Designing a nanobody against a DUF960 domain-containing protein

The target, a DUF960 domain-containing protein from Eubacteriales: MKKIERYMTRGIQADVPMEIQLFLWELQTGIRKSNKEIDYLQVYDLIIEEGQQKIRHTSEEPEYEKEYVIQVEEPMTAKIYIIEDDYGDKLVETMLLAEEY

The starting nanobody, numbered sequentially along its chain: QVQLVESGGGLVQAGDSLRLACAASGISVSSYAIGWFRQAPGKEREYIARIHSKIDLAYYADSVKGRYTISRDNAKNTAYLQMNSLKPEDTANYYCAAGPRRRHGPGEEAYDYWGQGTQVTVSS

Backbone model:
Amino acid sequence: MKKIERYMTRGIQADVPMEIQLFLWELQTGIRKSNKEIDYLQVYDLIIEEGQQKIRHTSEEPEYEKEYVIQVEEPMTAKIYIIEDDYGDKLVETMLLAEEY
Amino acid sequence: QVQLVESGGGLVQAGDSLRLACAASGISVSSYAIGWFRQAPGKEREYIARIHSKIDLAYYADSVKGRYTISRDNAKNTAYLQMNSLKPEDTANYYCAAGPRRRHGPGEEAYDYWGQGTQVTVSS
């Protein structure tokens, strides 16, 4: 089983509240546990609806789409990626703002 | 059955441009992730570019970002690597590789098919 290392960019650290960061990592962990292989590109669209945080999680292969509505102290609007890089001996997952890609 | 054939390499001077082509048979370039690697003498193979199969998104290594552009022509079943502002350190054997669309990264085992390589030599 390959080791997985997780990193976040400066943009995520500066702009994304910790509650949201942790929720996205939980979603990433969940889809990986539910699937033998997942798409390297996981897309999280964050929008504010009626004071709540809506998150739309999508990927292409396998095709996946699920929406979540959660209550957080600081709802925000963003497009966030978690990108997997396969180094052969390890996998690296990086959370970043789409604008940083 | 599956073949990837690189072409377009050659000897050029620093500052010149080259366009590499990766002609595929036995698979459709639109159905695979197509990536480019290069290997300089005495060094390990370096993952330098990859085109996303369905969206207008491409990966480039920092060493080539801003100078190289990956593209594909589905009608010709061919992927291209446009290399601009070439430097002597770009001298390498360049390989195209094809793998499942869901995979990304420098690990070579993520790619099922490889070309034979085309040599690019950049003199100062």
């Amino acid at each position: 089983m390959k080791k997985i290392e997780r990193y976040m960019t400066r943009g995520i650290q500066a702009d994304v509240p910790m509650e949201i960061q942790l929720f996205l990592w939980e979603l990433q962990t969940g889809i990986r546990k539910s699937n033998k292989e997942i798409d390297y590109l996981q897309v999280y669209d964050l929008i504010i609806e009626e004071g709540q945080q809506k998150i739309r999680h999508t990927s292409e292969e396998p095709e996946y789409e699920k929406e979540y509505v959660i209550q957080v102290e600081e709802p925000m609007t963003a497009k966030i990626y978690i990108i997997e890089d396969d180094y052969g001996d390890k996998l690296v997952e990086t959370m970043l703002l789409a604008e940083e890609y | 059955q599956v073949q990837l054939v690189e072409s377009g390499g050659g000897l050029v001077q620093a500052g010149d441009s080259l366009r590499l082509a990766c002609a595929a048979s036995g698979i459709s370039v639109s159905s695979y992730a197509i990536g480019w690697f290069r290997q300089a003498p005495g060094k390990e193979r370096e993952y330098i570019a990859r085109i996303h199969s369905k969206i207008d998104l491409a990966y480039y290594a920092d060493s080539v970002k801003g100078r190289y552009t990956i593209s594909r022509d589905n009608a010709k079943n061919t992927a291209y690597l446009q290399m601009n502002s070439l430097k002597p350190e770009d001298t390498a054997n360049y390989y195209c590789a094809a793998g499942p669309r869901r995979r990304h990264g420098p690990g070579e085992e993520a790619y099922d098919y490889w070309g034979q390589g085309t040599q690019v030599t950049v003199s100062s």

All structures and binding effects here were predicted by computation, and none was measured.

Round 1. The Arg102Gly variant, changed in CDR3, was predicted to bind far less tightly than the starting design. Arg102 had rested against the target's Glu37, Ile38 and Asp39, with a salt bridge to Glu37 and a backbone-to-backbone hydrogen bond to Tyr40. The variant could not be placed reliably on the target. Glycine removes the charged side chain and loosens the backbone, so it probably undermined both kinds of contact. The change was dropped.

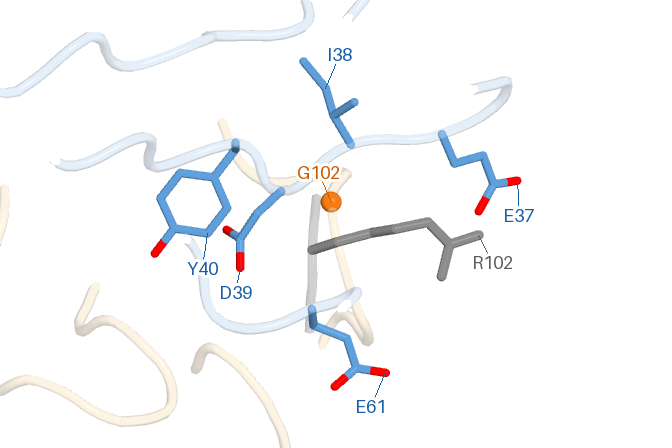
Arg102Gly beside target Glu37, Ile38, Asp39, Tyr40 and Glu61, with the old side chain in gray, the new in orange and target residues in blue. These views use one predicted model apiece and draw its polar contacts as dashes; the text counts only contacts that most of the models share.

Round 2. All told, the Lys54Arg + His104Asn variant bound more strongly in the prediction. In CDR2, Arg54 lay against the target's Glu60, as lysine had. In CDR3, Asn104 kept histidine's contact with target Tyr40 and its hydrogen bonds to Asp85 and the Asp86 backbone, and added one to the Glu84 backbone. The binder's His52 lost touch with Glu60. Asparagine's compact amide may suit this polar site, but neither change could be credited alone. Both were carried forward.

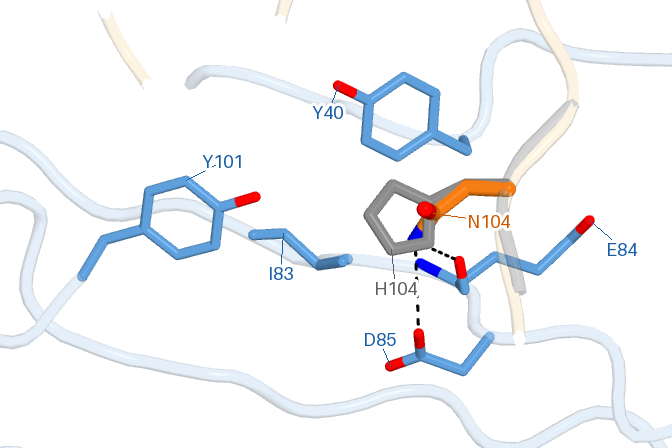
His104Asn among target Tyr40, Ile83, Glu84, Asp85 and Tyr101.

Round 3. With Pro106Leu installed, the nanobody was expected to be a much inferior binder to the best design so far. Pro106, in CDR3, had sat against Tyr87 in a target loop, and the leucine variant yielded no dependable complex. Leucine is also nonpolar, but it lacks the ring that restrains proline's backbone, which may have held CDR3 in shape. Proline stayed.

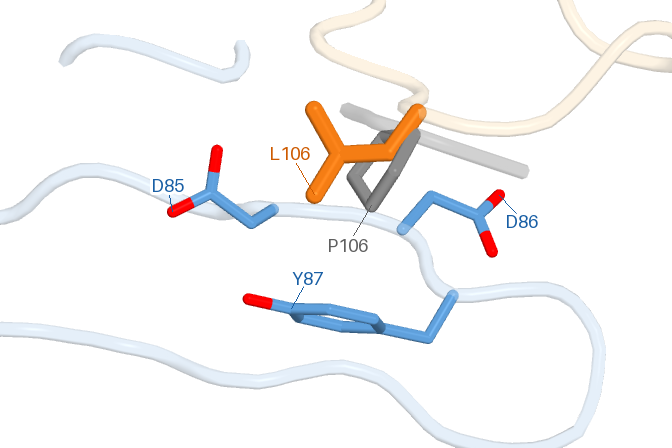
Pro106Leu near target Asp85, Asp86 and Tyr87.

Round 4. Asn104Tyr rendered the binder far less potent in predicted binding. Asn104 had touched the target's Tyr40 while hydrogen bonding along the strand from Glu84 to Asp86. With tyrosine, the binding mode became uncertain. Since the site had accommodated both histidine and asparagine, the larger phenol side chain was probably too bulky for it. The change was discarded.

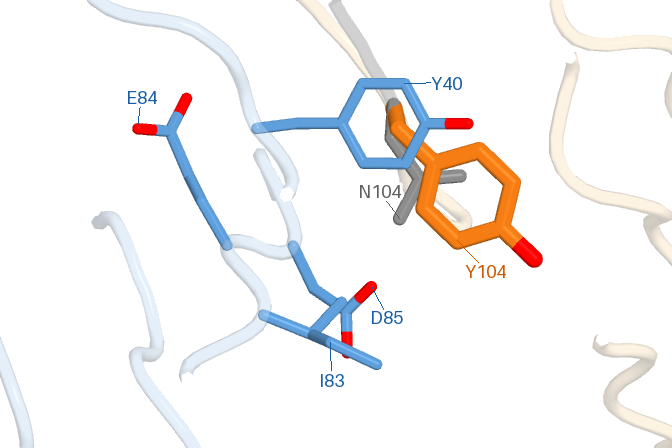
Asn104Tyr with target Tyr40, Ile83, Glu84 and Asp85.

Round 5. The Arg103Gln variant was expected to bind less tightly than the best design so far. This CDR3 arginine had formed a salt bridge with the target's Glu37, whereas glutamine hydrogen bonded to Asp86. Elsewhere, binder Leu57 gained contact with target Leu41, but His52 lost a hydrogen bond to target Tyr40, and Glu109 a salt bridge to target Lys2. A neutral amide seemed a poor substitute for a positive charge among acidic residues, and arginine was retained.

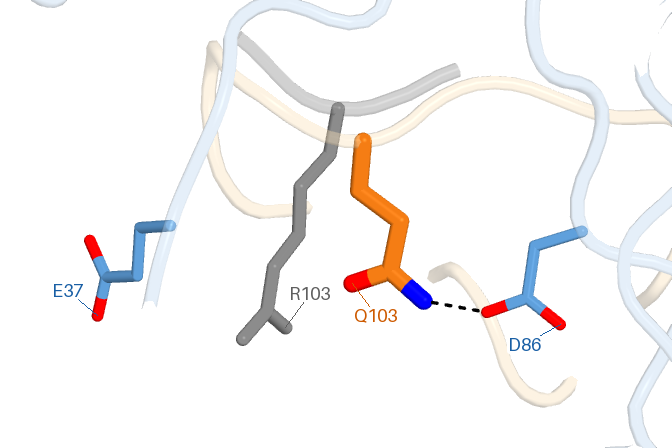
Arg103Gln with target Glu37 and Asp86.

Round 6. Overall, the Pro106Tyr variant was computed to bind much more weakly. An aromatic ring might in principle stack on the target's Tyr87, proline's partner, but no credible complex emerged. Two quite different large side chains had now fared badly here, suggesting that proline's compactness or rigidity mattered more than added surface. Pro106 remained.

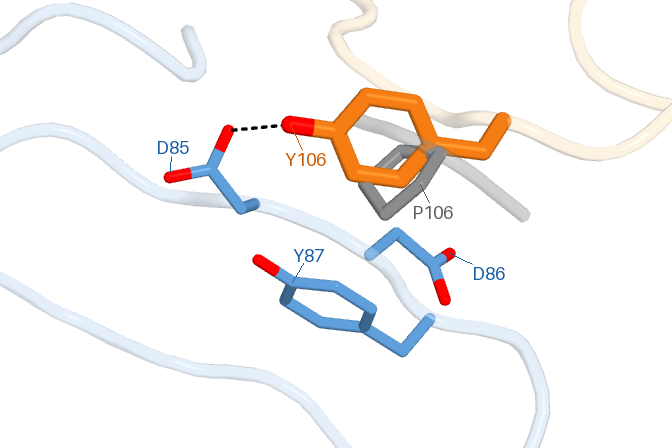
Pro106Tyr near target Asp85, Asp86 and Tyr87.

Round 7. With Arg103Thr + Asn104Asp installed, the design was predicted to be a far poorer binder. Arg103 had paired with the target's Glu37 and Asn104 had bonded to Glu84, Asp85 and Asp86, but the variant's position on the target was unresolved. The pair removed a positive charge and added a negative one facing an acidic surface. Repulsion was plausible, though the blame could not be divided, and neither change was kept.

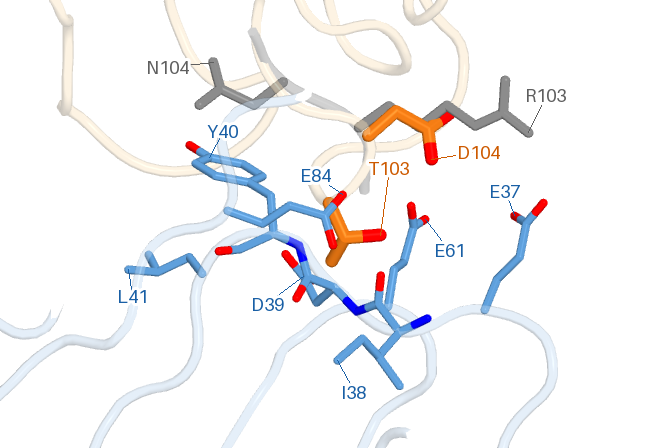
Arg103Thr + Asn104Asp, laid onto the earlier design's pose, with target Glu37, Ile38, Asp39, Tyr40, Leu41, Glu61 and Glu84.

Round 8. Ile55Val left the binder less potent in modelled binding. Isoleucine at this CDR2 position had only grazed the target's Tyr81, and valine grazed Leu41 instead. Valine is one carbon shorter and may have filled the space near these hydrophobic strand residues less well, although such faint contacts explained little. Isoleucine was retained.

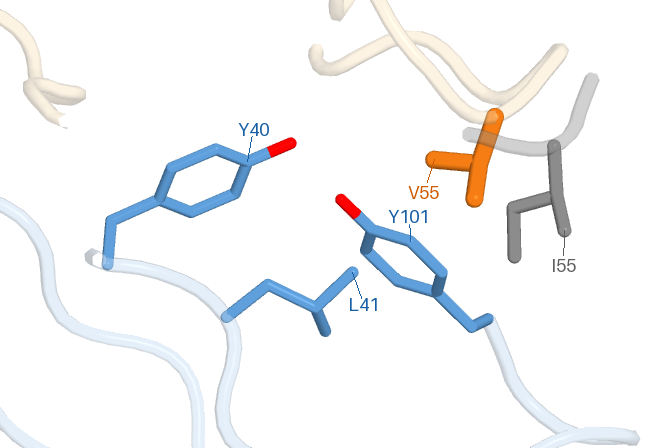
Ile55Val, with the old binder laid onto the new pose, near target Tyr40, Leu41 and Tyr101.

Round 9. The Arg103Ser + Gly105Ser variant was predicted to bind far less tightly than the best design so far. Arg103 had supplied the salt bridge to the target's Glu37, while its CDR3 neighbour Gly105 had brushed Asp85 and Asp86. No trustworthy arrangement was found for the variant. The lost charge may have hurt, as may a side chain where the loop needed glycine's freedom to turn. The effects were not separated, and both changes were dropped.

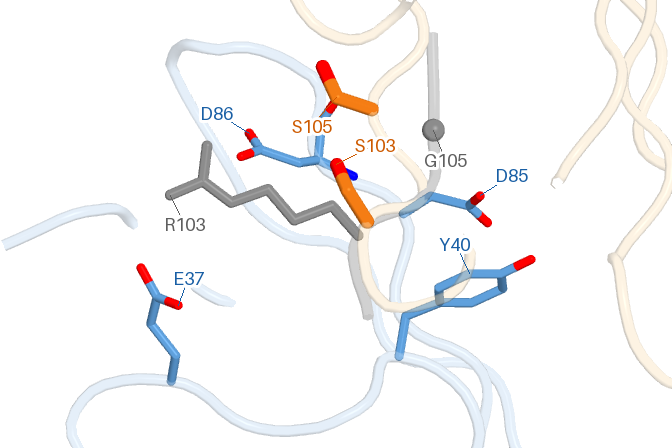
Arg103Ser + Gly105Ser with target Glu37, Tyr40, Asp85 and Asp86.

Round 10. On balance, the Leu57Pro variant bound more weakly in the model. Leu57, in CDR2, had leaned on the target's Tyr101, whereas proline made no lasting contact. Binder Arg54 gained contact with target Tyr40, but Arg50 stopped packing against that ring and His52 lost its hydrogen bond to it. Proline probably both removed a hydrophobic contact and distorted CDR2, so leucine stayed.

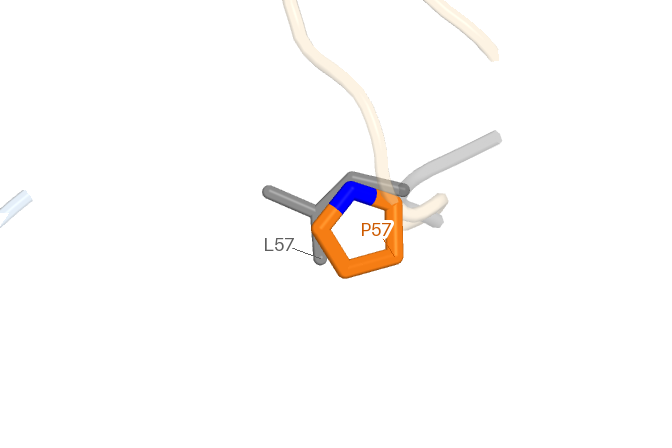
Leu57Pro, with the old binder laid onto the new pose and no target residue near enough to draw.

Round 11. With Arg102Gly installed, this time alongside Arg54 and Asn104, the nanobody was predicted to be a much inferior binder. Here Arg102 had lain against the target's Glu37, Asp39 and Glu61, keeping its Glu37 salt bridge and backbone bond to Tyr40. Glycine again left the complex undefined. The same result in two backgrounds supported a role for arginine as an anchor among these acidic loops, and it was kept.

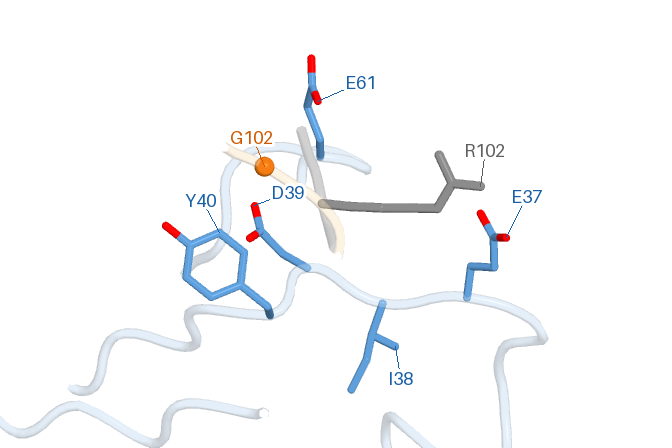
Arg102Gly beside target Glu37, Ile38, Asp39, Tyr40 and Glu61.

Round 12. His52Thr rendered the binder far more potent in predicted binding. Like histidine, threonine at this CDR2 position touched and hydrogen bonded to the target's Tyr40, though it did not reach Leu41. Around it, binder Arg50 traded packing on Tyr40 for a salt bridge with Asp85, Ser53 gained a backbone hydrogen bond to Tyr40, and Leu57 met Ile83. In CDR3, Asn104 lost its bond to Asp85 and Gly107 its backbone bond to Asp86. The smaller side chain apparently let CDR2 settle more favorably, outweighing those losses. This became the best design so far.

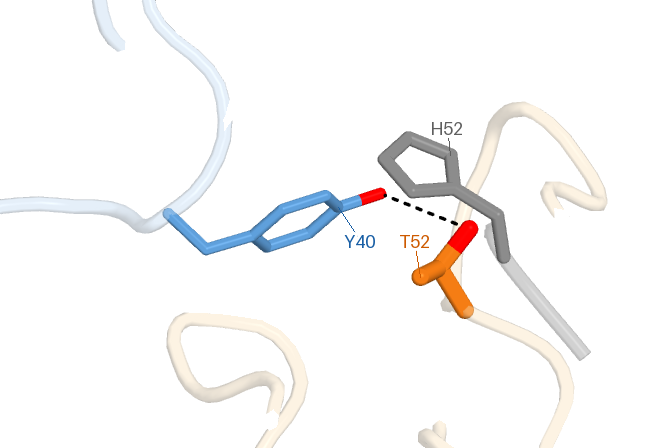
His52Thr at target Tyr40, with the old binder laid onto the new pose.

Round 13. The Ala58Lys variant was expected to bind about as well as the best design so far. Neither alanine nor lysine at this CDR2 position engaged the target consistently. An extra positive charge seemed to offer little without an acidic partner in reach, and the change was not adopted.

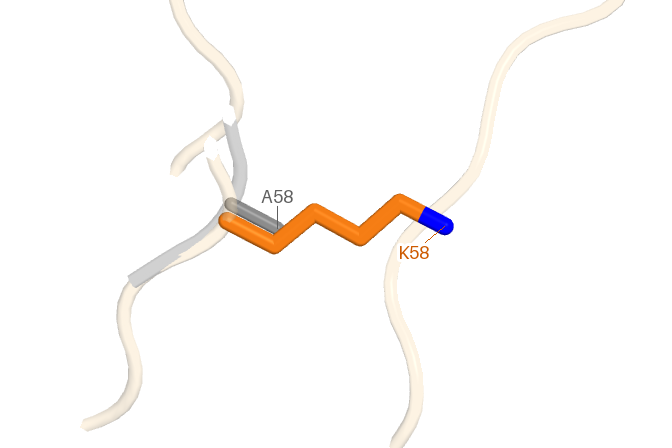
Ala58Lys, with no target residue close enough to draw.

Round 14. All told, the Ile55Lys variant was predicted to bind much more weakly. In the Thr52 design, Ile55 had nestled against the target's Leu41, Tyr81 and Tyr101, but lysine reached only Tyr101. The binder also lost Ser53's bond to Tyr40 and Leu57's contact with Ile83, and its Glu109 came near the like-charged target Asp86. Together with the valine result, this suggested that the patch favored a hydrophobic side chain of isoleucine's size. Ile55 stayed.

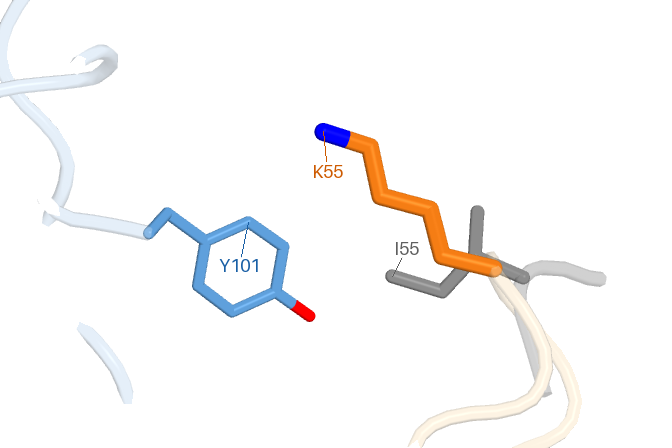
Ile55Lys near target Tyr101, with the old binder laid onto the new pose.

Round 15. With Arg50Ser installed, the nanobody was computed to be an inferior binder. Arg50, in CDR2, had formed a salt bridge with the target's Asp85, while the short, neutral serine held no contact. Binder Asn104 and Gly107 regained their hydrogen bonds to Asp85 and Asp86, respectively, but these apparently did not make up for the ion pair. Arginine was retained.

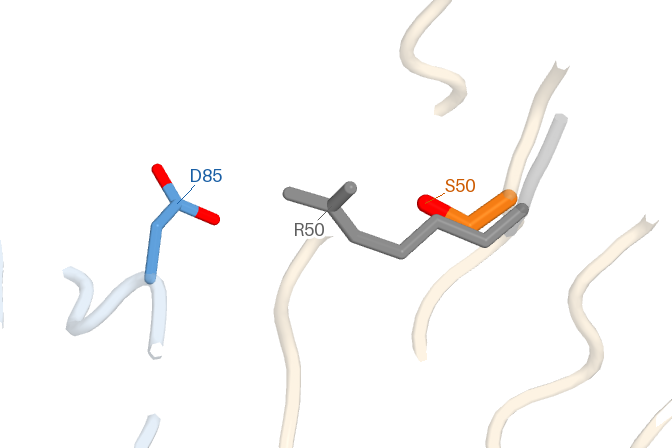
Arg50Ser with target Asp85.

Round 16. Ala110Leu made the binder more potent in predicted binding. Alanine at this CDR3 position had made no regular contact, and leucine only skimmed the target's Asp86. So light a touch between a nonpolar side chain and an acid did not explain the gain. Leucine may instead have helped to support the loop. The change was carried forward.

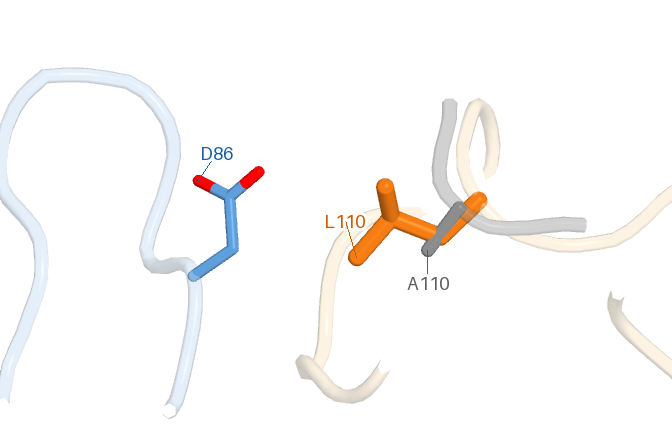
Ala110Leu near target Asp86.

Round 17. The Arg50Phe variant was predicted to bind far less tightly than the best design so far. Phenylalanine replaced the salt bridge to the target's Asp85 with a glancing contact, and binder Thr52 lost its hydrogen bond to Tyr40. New contacts from binder Ser53 to Tyr40, Tyr59 to Asp85 and Arg102 to Glu37 did not compensate. Like serine, phenylalanine could not pair with the acid, and its bulk may have disturbed CDR2 as well. Arg50 remained.

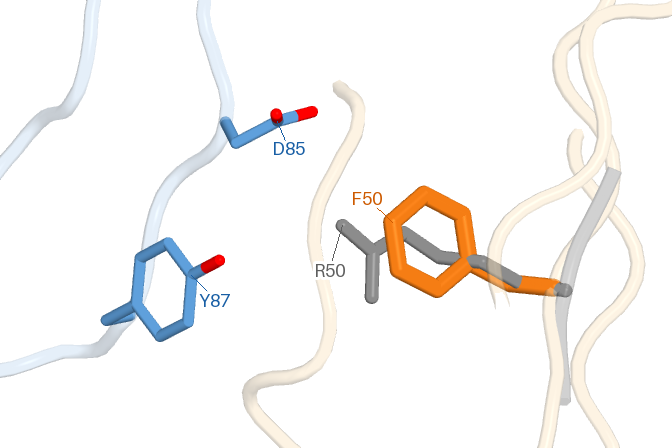
Arg50Phe with target Asp85 and Tyr87.

Round 18. Taken as a whole, the Arg101Trp + Asn104Ser variant bound more weakly in the prediction. In CDR3, tryptophan lay against the target's Glu60, where arginine had formed a salt bridge. Ser104 kept the Tyr40 contact and the backbone bond to Asp86, but hydrogen bonded to Asp85 in place of the Glu84 backbone. Either the lost ion pair or the exchanged bond could have been responsible. Neither change was kept.

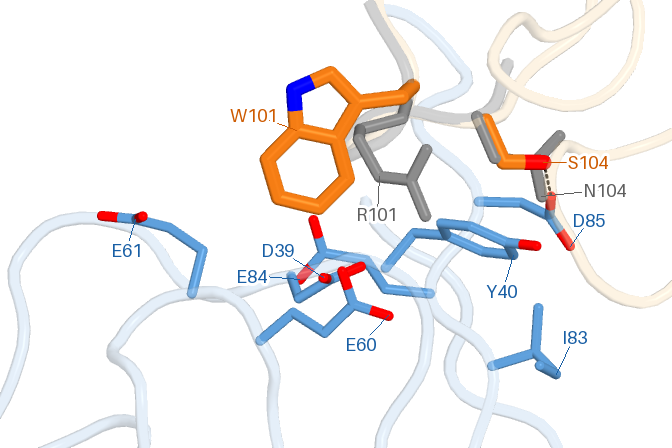
Arg101Trp + Asn104Ser with target Asp39, Tyr40, Glu60, Glu61, Ile83, Glu84 and Asp85.

Round 19. With Arg54Ser installed, the nanobody was expected to be a much inferior binder. Arg54 had by now formed salt bridges with the target's Asp39 and Glu60 while lying against Tyr40, Leu41 and Glu60. Serine only hydrogen bonded to Glu60. The binder also lost Arg50's bridge to Asp85 and the bonds from Thr52 and Ser53 to Tyr40. Its Arg101 paired with Glu61, but Arg103 approached the like-charged target Lys2. Arginine's length and charge seemed to hold much of CDR2 in place, and it was retained.

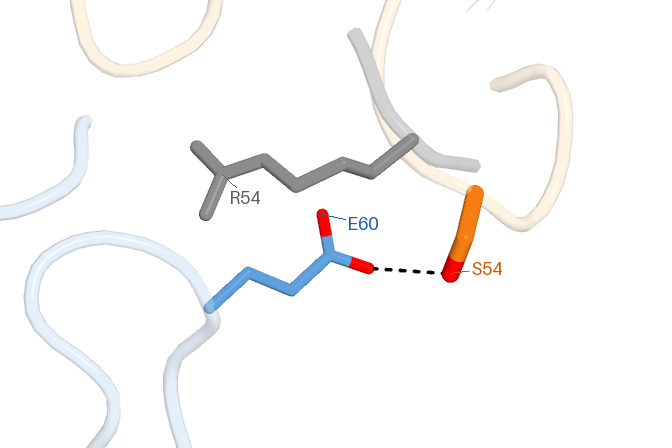
Arg54Ser at target Glu60, with the old binder laid onto the new pose.

The best design overall carried His52Thr + Lys54Arg + His104Asn + Ala110Leu. It was predicted to bind far better than the starting nanobody, with a confidently modelled interface.

Its sequence: QVQLVESGGGLVQAGDSLRLACAASGISVSSYAIGWFRQAPGKEREYIARITSRIDLAYYADSVKGRYTISRDNAKNTAYLQMNSLKPEDTANYYCAAGPRRRNGPGEELYDYWGQGTQVTVSS

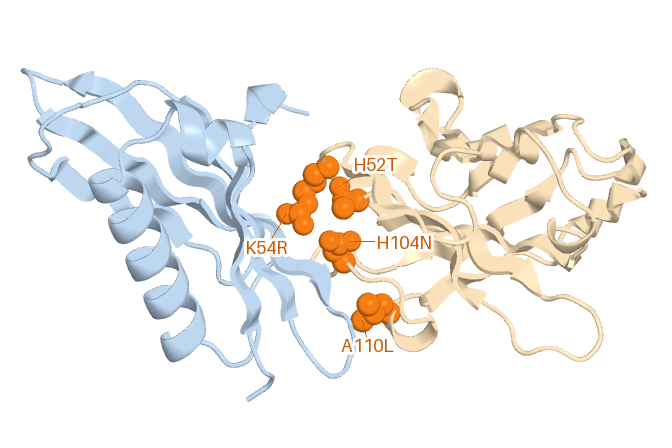
The whole final complex, with the target in pale blue, the binder in pale orange and the side chains that differ from the start as orange spheres.

The predictions favored a binder that met the target's acidic residues with well-placed arginines. In the final complex, binder Arg50 paired with Asp85, Arg54 with Asp39 and Glu60, Arg101 with Glu60, Arg102 with Glu37, and Arg103 with Asp86. The evidence was clearest at 50, 54, 102 and 103, where single replacements weakened predicted binding.

At the target's Tyr40, the predictions favored compact polar side chains: threonine at binder position 52 and, less certainly, asparagine at 104, which also bonded to the backbone of target Glu84 and Asp86. The target's Leu41, Tyr81, Ile83 and Tyr101 were best met by the hydrophobic Ile55 and Leu57, and its Tyr87 by Pro106. Leucine was preferred to alanine at binder position 110, for reasons the contacts left open.

The predictions argued against removing the paired arginines, putting tyrosine at 104, giving up proline at 106, shortening or charging position 55, and placing proline at 57. Positive charge appeared useful where it reached an acidic partner, and brought no predicted gain at position 58, where it did not.